# An antibody Fv against a HicA family toxin

The binder covers a surface of the target made of a helix end and the stretch after it, a neighboring loop and an acidic C-terminal tail. The target is a type II toxin-antitoxin system HicA family toxin from Hymenobacter. All structures and binding effects here are computed rather than measured, and may be mistaken.

Target sequence: MSQRQKFLAQLLAARNASTLSFLTLCSLLRAMGFAERVRGSHHIYTKEGVEEIINLQPAPGGTVKPYQAKQVREILIRYQLTDHGQDDPES

Starting Fv: VH: EVQLVESGGGLVQPGGSLRLSCAASGFTLGLFMIHWVRQAPGKGLEWVASIFALVSSTSYADSVKGRFTISADTSKNTAYLQMNSLRAEDTAVYYCARHRILSFRYWGQGTLVTVSS VL: DIQMTQSPSSLSASVGDRVTITCRASQSISSALAWYQQKPGKAPKLLIYSASYLQSGVPSRFSGSRSGTDFTLTISSLQPEDFATYYCQQFYSSTATFGQGTKVEIK

Predicted complex (target, then binder):
């Protein structure tokens, strides 16, 4: 299992959310084909076919805020964006 | 390359049982939701069941609830549909599918189940 | 339960015709609707996802649109390979529902 797949599994399992790396999550979303816009400390992600907009800010120490990790998890599950994009030619 | 291959179809008597397999390749099955969809001869498509093994989530159509069980063996990268108490109306081609972005992007070629005396 | 009412059940058309197929959802499903093409003896093929997005590898003559709970598949100029049965499908929550299908036949 790749480092990205391991990170995705942790995110989807909703365990250890307060220890998840912010930059790693951003990298995961880009790999899944989300377009990124950065406005100040906000990293904003959009993707064709996904109605929700993901808006992230790092917590102190460079981690993901728990409520944002939950929001991302719910979106990834709803749309079944669980392949990190590498196994799907459209991503 | 993502591939799904169904097997285990055949002729079975009413009241009998059959287990279908959906062998996945090109992706880790347990990280994705897997669906069974059936099509009776000359009829439309009917969703049957879903499993998302990572979060231990299953769902079933009312027409099969209590008779069919979807499961997965992640070590074999395979999903299963255990069909019990089979009826003539369960006769269909059974497809497995993996969905993405609220649609069924990848389909197997199907396996035929015939329930007949 | 979310019902998908698909119309027409069949239609006849000529090569080059503009073809329109509709589905109506019994409740709001947002944009959680897909369109499939199926030829005899084959698995369905995804054409359109999230109501209006063209699946990679699908010809641009196919398009999808949404107005509230009404969804439309349009083929702008019908080709010989487009004679098939078309299904809409919702997946708004934990269950999926298909329309009854529309058979497109040569006139």
């Amino acid at each position: 299992m790749s480092q990205r797949q391991k990170f995705l599994a942790q995110l989807l399992a909703a365990r250890n959310a307060s220890t998840l790396s912010f930059l790693t999550l951003c990298s995961l979303l880009r790999a899944m084909g989300f377009a990124e816009r950065v406005r100040g400390s906000h990293h904003i992600y959009t993707k064709e076919g996904v109605e929700e907009i993901i808006n992230l800010q790092p917590a102190p120490g460079g981690t993901v805020k728990p409520y944002q990790a939950k929001q991302v998890r719910e979106i990834l599950i709803r749309y079944q964006l669980t392949d990190h994009g590498q196994d799907d030619p459209e991503s | 390359e993502v591939q799904l291959v169904e097997s285990g179809g055949g002729l079975v008597q009413p009241g009998g049982s059959l287990r279908l397999s959906c062998a996945a390749s090109g992706f880790t099955l347990g990280l994705f939701m897997i669906h069974w969809v059936r099509q009776a001869p000359g009829k439309g498509l009917e969703w049957v069941a879903s499993i998302f093994a990572l979060v231990s989530s299953t769902s079933y159509a009312d027409s099969v609830k209590g008779r069919f069980t979807i499961s997965a063996d992640t070590s074999k990268n395979t999903a299963y549909l255990q069909m019990n108490s089979l009826r003539a109306e369960d006769t269909a081609v059974y497809y497995c599918a993996r969905h993405r972005i609220l649609s069924f992007r990848y389909w197997g070629q199907g396996t035929l189940v015939t329930v007949s005396s | 339960d979310i019902q998908m009412t698909q119309s027409p059940s069949s239609l006849s058309a000529s090569v080059g015709d503009r073809v329109t197929i509709t589905c109506r959802a019994s409740q709001s499903i947002s944009s959680a609707l897909a369109w499939y093409q199926q030829k005899p003896g084959k698995a369905p093929k995804l054409l359109i996802y999230s109501a209006s997005y063209l699946q990679s590898g699908v010809p641009s003559r196919f398009s999808g649109s949404r107005s509230g709970t009404d969804f439309t598949l349009t083929i702008s100029s019908l080709q010989p390979e487009d004679f098939a049965t078309y299904y809409c499908q919702q997946f708004y929550s934990s269950t999926a529902t298909f329309g009854q299908g529309t058979k497109v036949e040569i006139k």

Numbering is sequential along each chain. Each step makes one or more swaps in the template, meaning the best design up to that point.

## The edge of CDR-H1

Step 1 is heavy-chain T28V, at a threonine with no lasting target contact. The variant is predicted to bind about as well as the template. Valine makes no lasting contact either, which probably explains why trading a hydroxyl for a methyl matters so little. The swap is not kept.

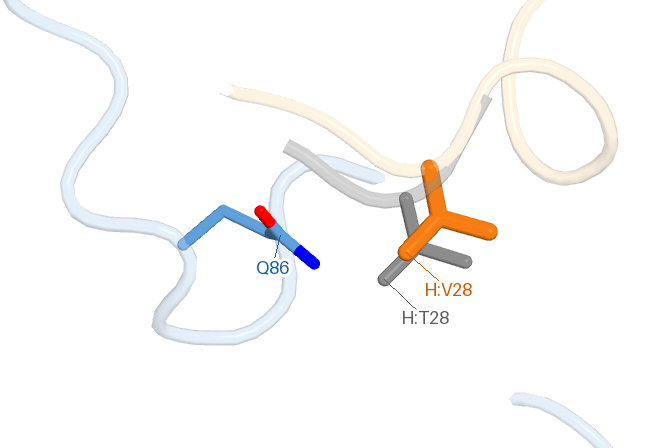
Heavy-chain T28V with target Q86; close-ups show the old side chain in gray, the new one in orange and target residues in blue. Here and below, any dashes link polar atoms that lie close in one sampled model; some don't hold up in repeat predictions, and the text doesn't count them.

## CDR-H3 and CDR-L2

Step 2 is heavy-chain L102N. This CDR-H3 leucine rests against target R78 and Y79. The swap likely disfavors complex formation strongly and is dropped. The variant cannot be placed reliably on the target. A plausible reason is that a small polar amide poorly replaces leucine against an aromatic ring and the hydrocarbon stem of an arginine.

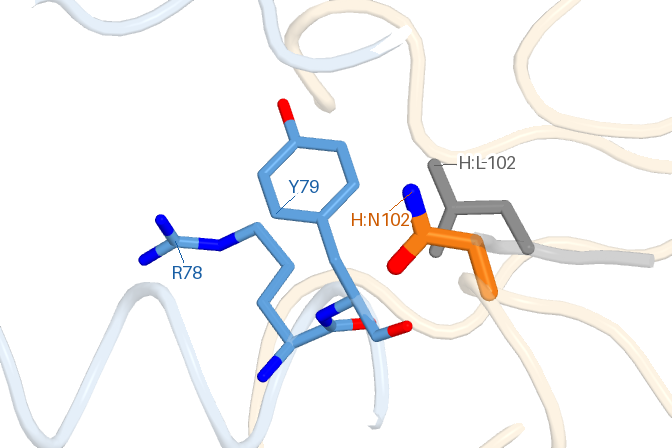
Heavy-chain L102N with target R78 and Y79.

Step 3 combines heavy-chain Y106S with light-chain Y53R. Y106 only grazes target D88 and P89, while Y53, in CDR-L2, lies against target E48 and G49. Once both swaps are in, predicted affinity is far lower, and neither is kept. No dependable binding geometry emerges. Arginine might seem to suit a nearby glutamate, but it gives up a flat ring that can lie over glycine. Either swap could be responsible.

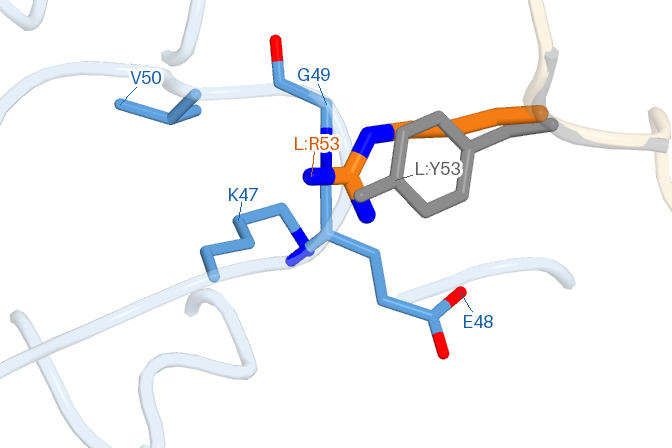
Light-chain Y53R, with the variant overlaid on the earlier design's pose, beside target K47, E48, G49 and V50.

Step 4 is heavy-chain R100A/I101S. R100 forms salt bridges with target D83 and D88, though it also sits near the like charge of target K47. I101 contacts target G49 and L81 and shares a backbone hydrogen bond with Y79. With the pair applied, binding is presumably much reduced, so the template stands. The complex has no well-defined arrangement. Losing both charge pairing and nonpolar bulk could explain this, but their shares are unknown.

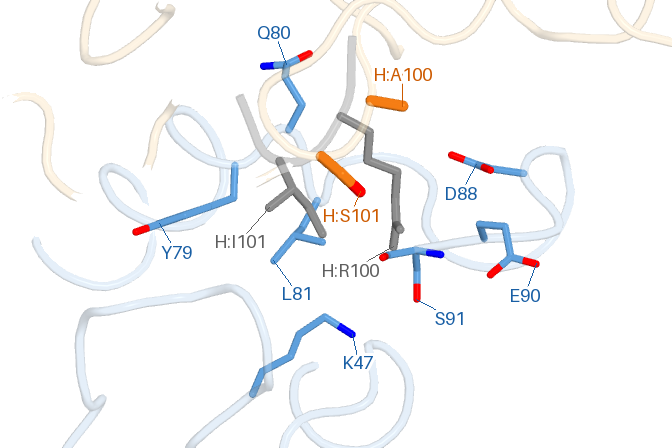
Heavy-chain R100A/I101S with target K47, Y79, Q80, L81, D88, E90 and S91.

Step 5 is heavy-chain Y106K, replacing the tyrosine that skims target D88 and P89. The variant is a stronger predicted binder and becomes the template. Lysine only brushes target E90 and S91. Elsewhere, heavy-chain R105 trades its salt bridge to E90 for contact with S91, heavy-chain R100 leaves the vicinity of target K47, and heavy-chain F32 loses target T82. Added positive charge may suit the acidic tail, although the lysine forms no salt bridge.

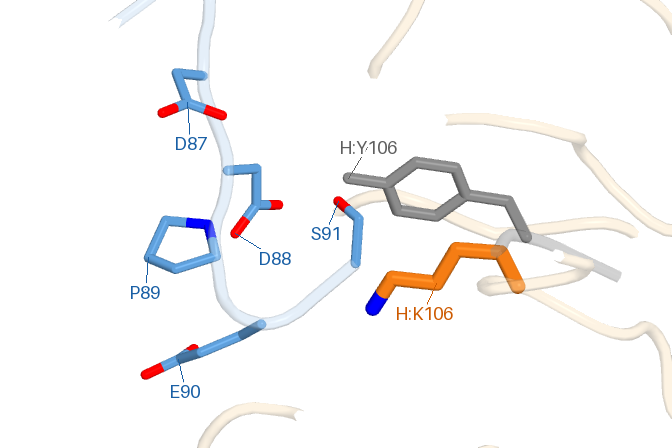
Heavy-chain Y106K with target D87, D88, P89, E90 and S91.

Step 6 is light-chain Q55P/S56W. In this template, Q55 hydrogen-bonds to the backbone of target P89, and S56 sits against the same residue. The pair likely leaves complex formation about the same and is not kept. Proline has no lasting contact, and tryptophan only just reaches target E90. The tail may be mobile enough that these contacts count for little.

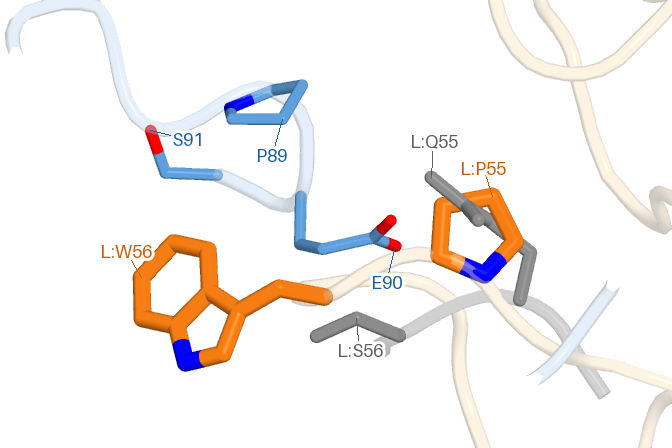
Light-chain Q55P/S56W with target P89, E90 and S91.

## The heavy-chain loops around target R78 to D83

Step 7 is heavy-chain L31F/R100A. L31 makes a backbone hydrogen bond to target T82. R100 now lies against target Q80, hydrogen-bonds to its backbone and forms a salt bridge with D87. With both swaps in the sequence, affinity is expected to be lower, and they are dropped.

F31 keeps the backbone bond and reaches target M1, Q5 and L8, while A100 has no lasting contact. The binder shifts: heavy-chain L54 gains target A9, but heavy-chain F52, L102 and R105 lose target I77, R78 and S91, respectively. The new contacts apparently fail to offset these losses and the missing arginine.

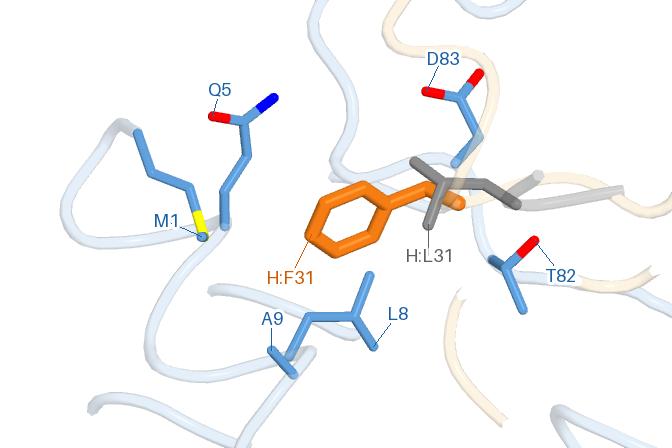
Heavy-chain L31F with target M1, Q5, L8, A9, T82 and D83.

Step 8 is heavy-chain R100N, changing only the arginine that engages target Q80 and D87. With it applied, modelled binding is greatly reduced, and the arginine stays. Asparagine makes only glancing contact with target Y79, Q80, L81, D83 and D87. Like alanine, it lacks arginine's reach and charge, which suggests that polarity alone is not enough here.

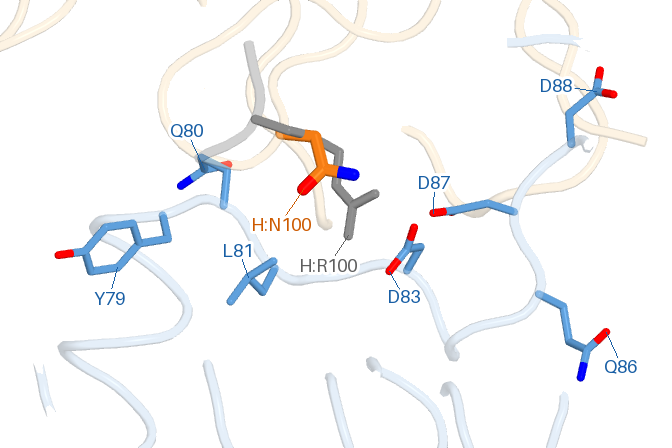
Heavy-chain R100N with target Y79, Q80, L81, D83, Q86, D87 and D88.

Step 9 is heavy-chain F32N, at a ring that leans on target D83. The variant is essentially no different from the template in predicted binding and is not kept. Asparagine hydrogen-bonds to D83, while heavy-chain R105 loses target S91. The new polar bond may roughly balance the lost contacts.

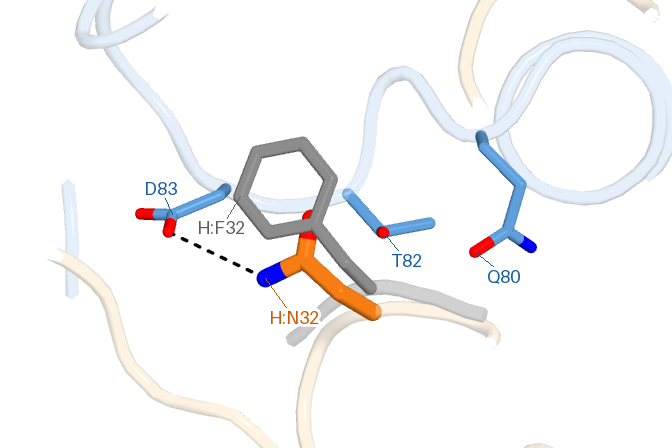
Heavy-chain F32N with target Q80, T82 and D83.

Step 10 is heavy-chain L102V, again at the leucine against target R78 and Y79. It likely disfavors complex formation by a wide margin and is discarded. How the variant would sit on the target is uncertain. Valine is nonpolar but shorter and branched nearer the backbone, so the site seems to need leucine's shape as well as its hydrophobicity.

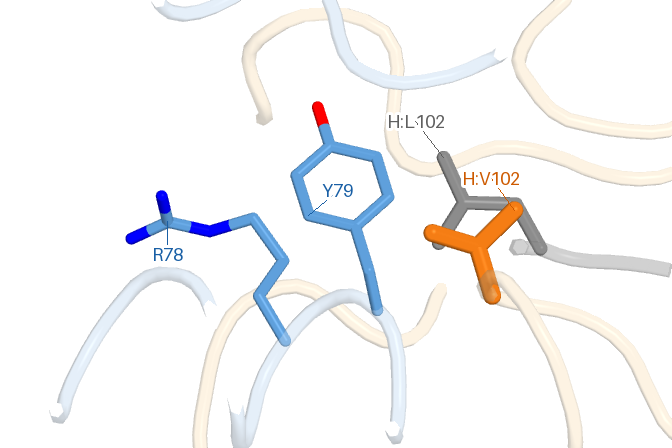
Heavy-chain L102V with target R78 and Y79.

Step 11 is heavy-chain F32A/L54D. F32 contacts target D83, and L54, in CDR-H2, contacts target L12. Once the pair is in, computed affinity is lower, so the template is unchanged. A32 scarcely meets target Q80 and D54 scarcely meets L12, although heavy-chain R98 gains a salt bridge to D83. Aspartate is a poor partner for leucine, and alanine offers neither a ring nor a side-chain hydrogen bond, so both may contribute.

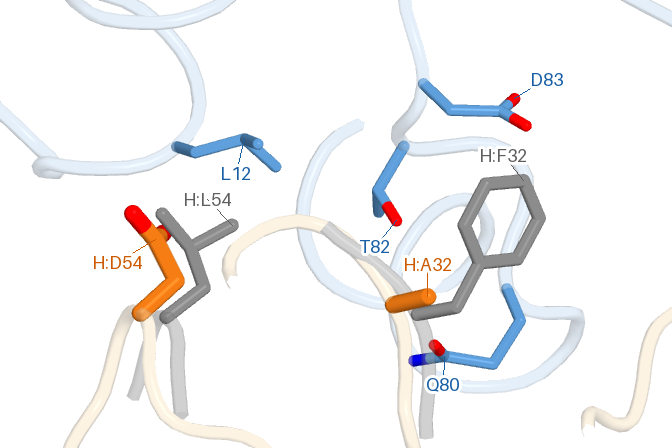
Heavy-chain F32A/L54D with target L12, Q80, T82 and D83.

Step 12 is heavy-chain L54H/L102Y, replacing the leucines that meet target L12 and target R78 and Y79, respectively. With these applied, binding is presumably much weaker, and both leucines stay. No trustworthy complex is obtained. Tyrosine may be too bulky for a site that seems fitted to leucine, but the histidine could also be at fault.

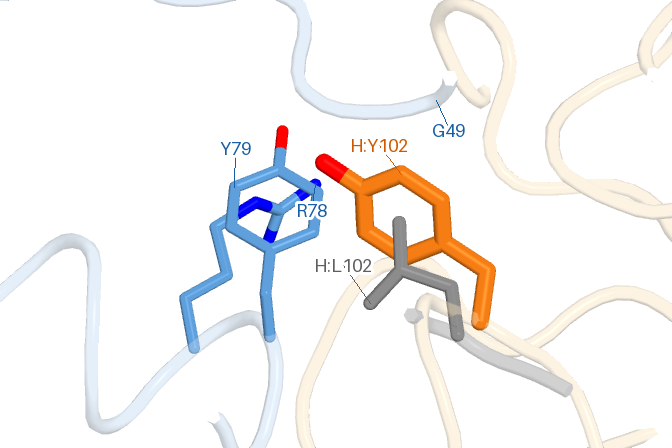
Heavy-chain L102Y, with the variant overlaid on the earlier design's pose, beside target G49, R78 and Y79.

Step 13 is heavy-chain M33S/H99V. Both residues lie against target Q80, and M33 also makes a backbone hydrogen bond to it. This variant is predicted to be a stronger binder and becomes the template. Serine keeps the backbone bond and adds one through its hydroxyl, while valine maintains contact with Q80. Heavy-chain L31 gains side contact with target T82 and heavy-chain V55 reaches target I77, while heavy-chain R105 loses target S91. Smaller side chains may let Q80 settle in more closely, though neither swap can be credited alone.

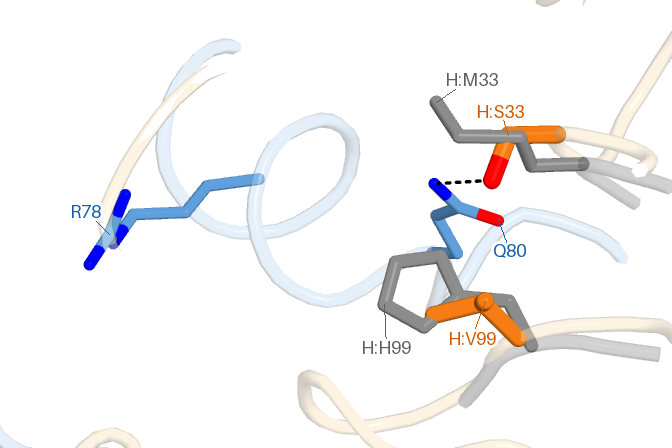
Heavy-chain M33S/H99V with target R78 and Q80.

## CDR-H1 and CDR-L3

Step 14 tries heavy-chain T28V on this template, where the threonine still has no lasting target contact. The swap likely has little effect on complex formation and is not kept. Valine again stays clear of the target, consistent with a position outside the interface.

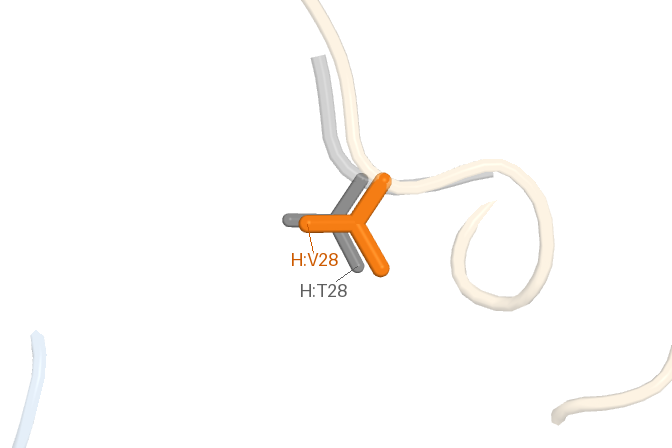
Heavy-chain T28V, with no target residue near enough to draw.

Step 15 combines heavy-chain F32N with light-chain F91L. F32 rests on target D83, while F91, in CDR-L3, has no persistent target contact. Once both are in the sequence, predicted affinity is higher, and both are kept.

N32 hydrogen-bonds to D83, and L91 makes no lasting contact. Heavy-chain F52 and L54 gain target T82, and heavy-chain I101 adds a backbone hydrogen bond to target Q80. Heavy-chain S33 loses both bonds to Q80, and heavy-chain L31 no longer rests against T82. F32N alone was about neutral on an earlier template, so the gain may come from F91L adjusting the loops indirectly, from the pair together, or from the changed surroundings of N32.

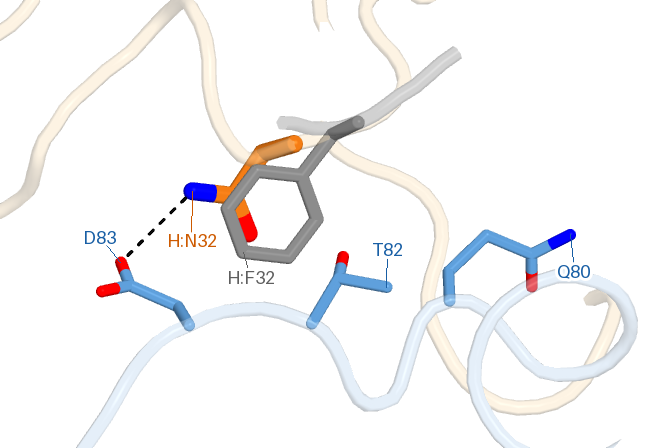
Heavy-chain F32N with target Q80, T82 and D83.

## The complete interface

The best design carries heavy-chain F32N/M33S/H99V/Y106K and light-chain F91L. It is predicted to bind far better than the starting Fv, with a confidently modelled interface.

Final Fv: VH: EVQLVESGGGLVQPGGSLRLSCAASGFTLGLNSIHWVRQAPGKGLEWVASIFALVSSTSYADSVKGRFTISADTSKNTAYLQMNSLRAEDTAVYYCARVRILSFRKWGQGTLVTVSS VL: DIQMTQSPSSLSASVGDRVTITCRASQSISSALAWYQQKPGKAPKLLIYSASYLQSGVPSRFSGSRSGTDFTLTISSLQPEDFATYYCQQLYSSTATFGQGTKVEIK

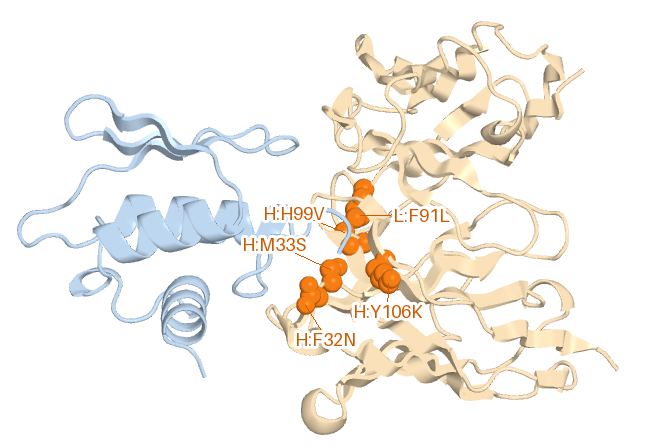
The whole final complex, with the target in pale blue, the binder in pale orange and side chains that differ from the start as orange spheres.

The predictions favor a binder centered on target I77 to D83. Heavy-chain L102 covers R78 and Y79, and leucine is the preferred side chain there. Heavy-chain I101 supplies nonpolar bulk against target G49 and L81, and both residues make backbone hydrogen bonds to this stretch. Around target Q80, compact heavy-chain S33 and V99 are favored as a pair. Nonpolar heavy-chain F52, L54 and V55 cover target Q80, T82 and I77, while target D83 accepts a hydrogen bond from heavy-chain N32.

On the neighboring loop, light-chain Y49, S50 and Y53 cover target G49, and light-chain S30 hydrogen-bonds to target E51. Near the acidic tail, the predictions favor positive charge: lysine at heavy-chain 106 and arginine at heavy-chain 100. Every variant lacking that arginine fares worse, although it has no lasting target contact in the final model.

The changes to avoid are a shorter or polar side chain at heavy-chain 102 and the loss of heavy-chain R100. Tyrosine at heavy-chain 102, serine at heavy-chain 101, polar residues at heavy-chain 54 and arginine at light-chain 53 are also suspect, though each is tried only alongside another swap. Heavy-chain 28 and light-chain 55 and 56 appear tolerant, with no predicted gain from the swaps tried.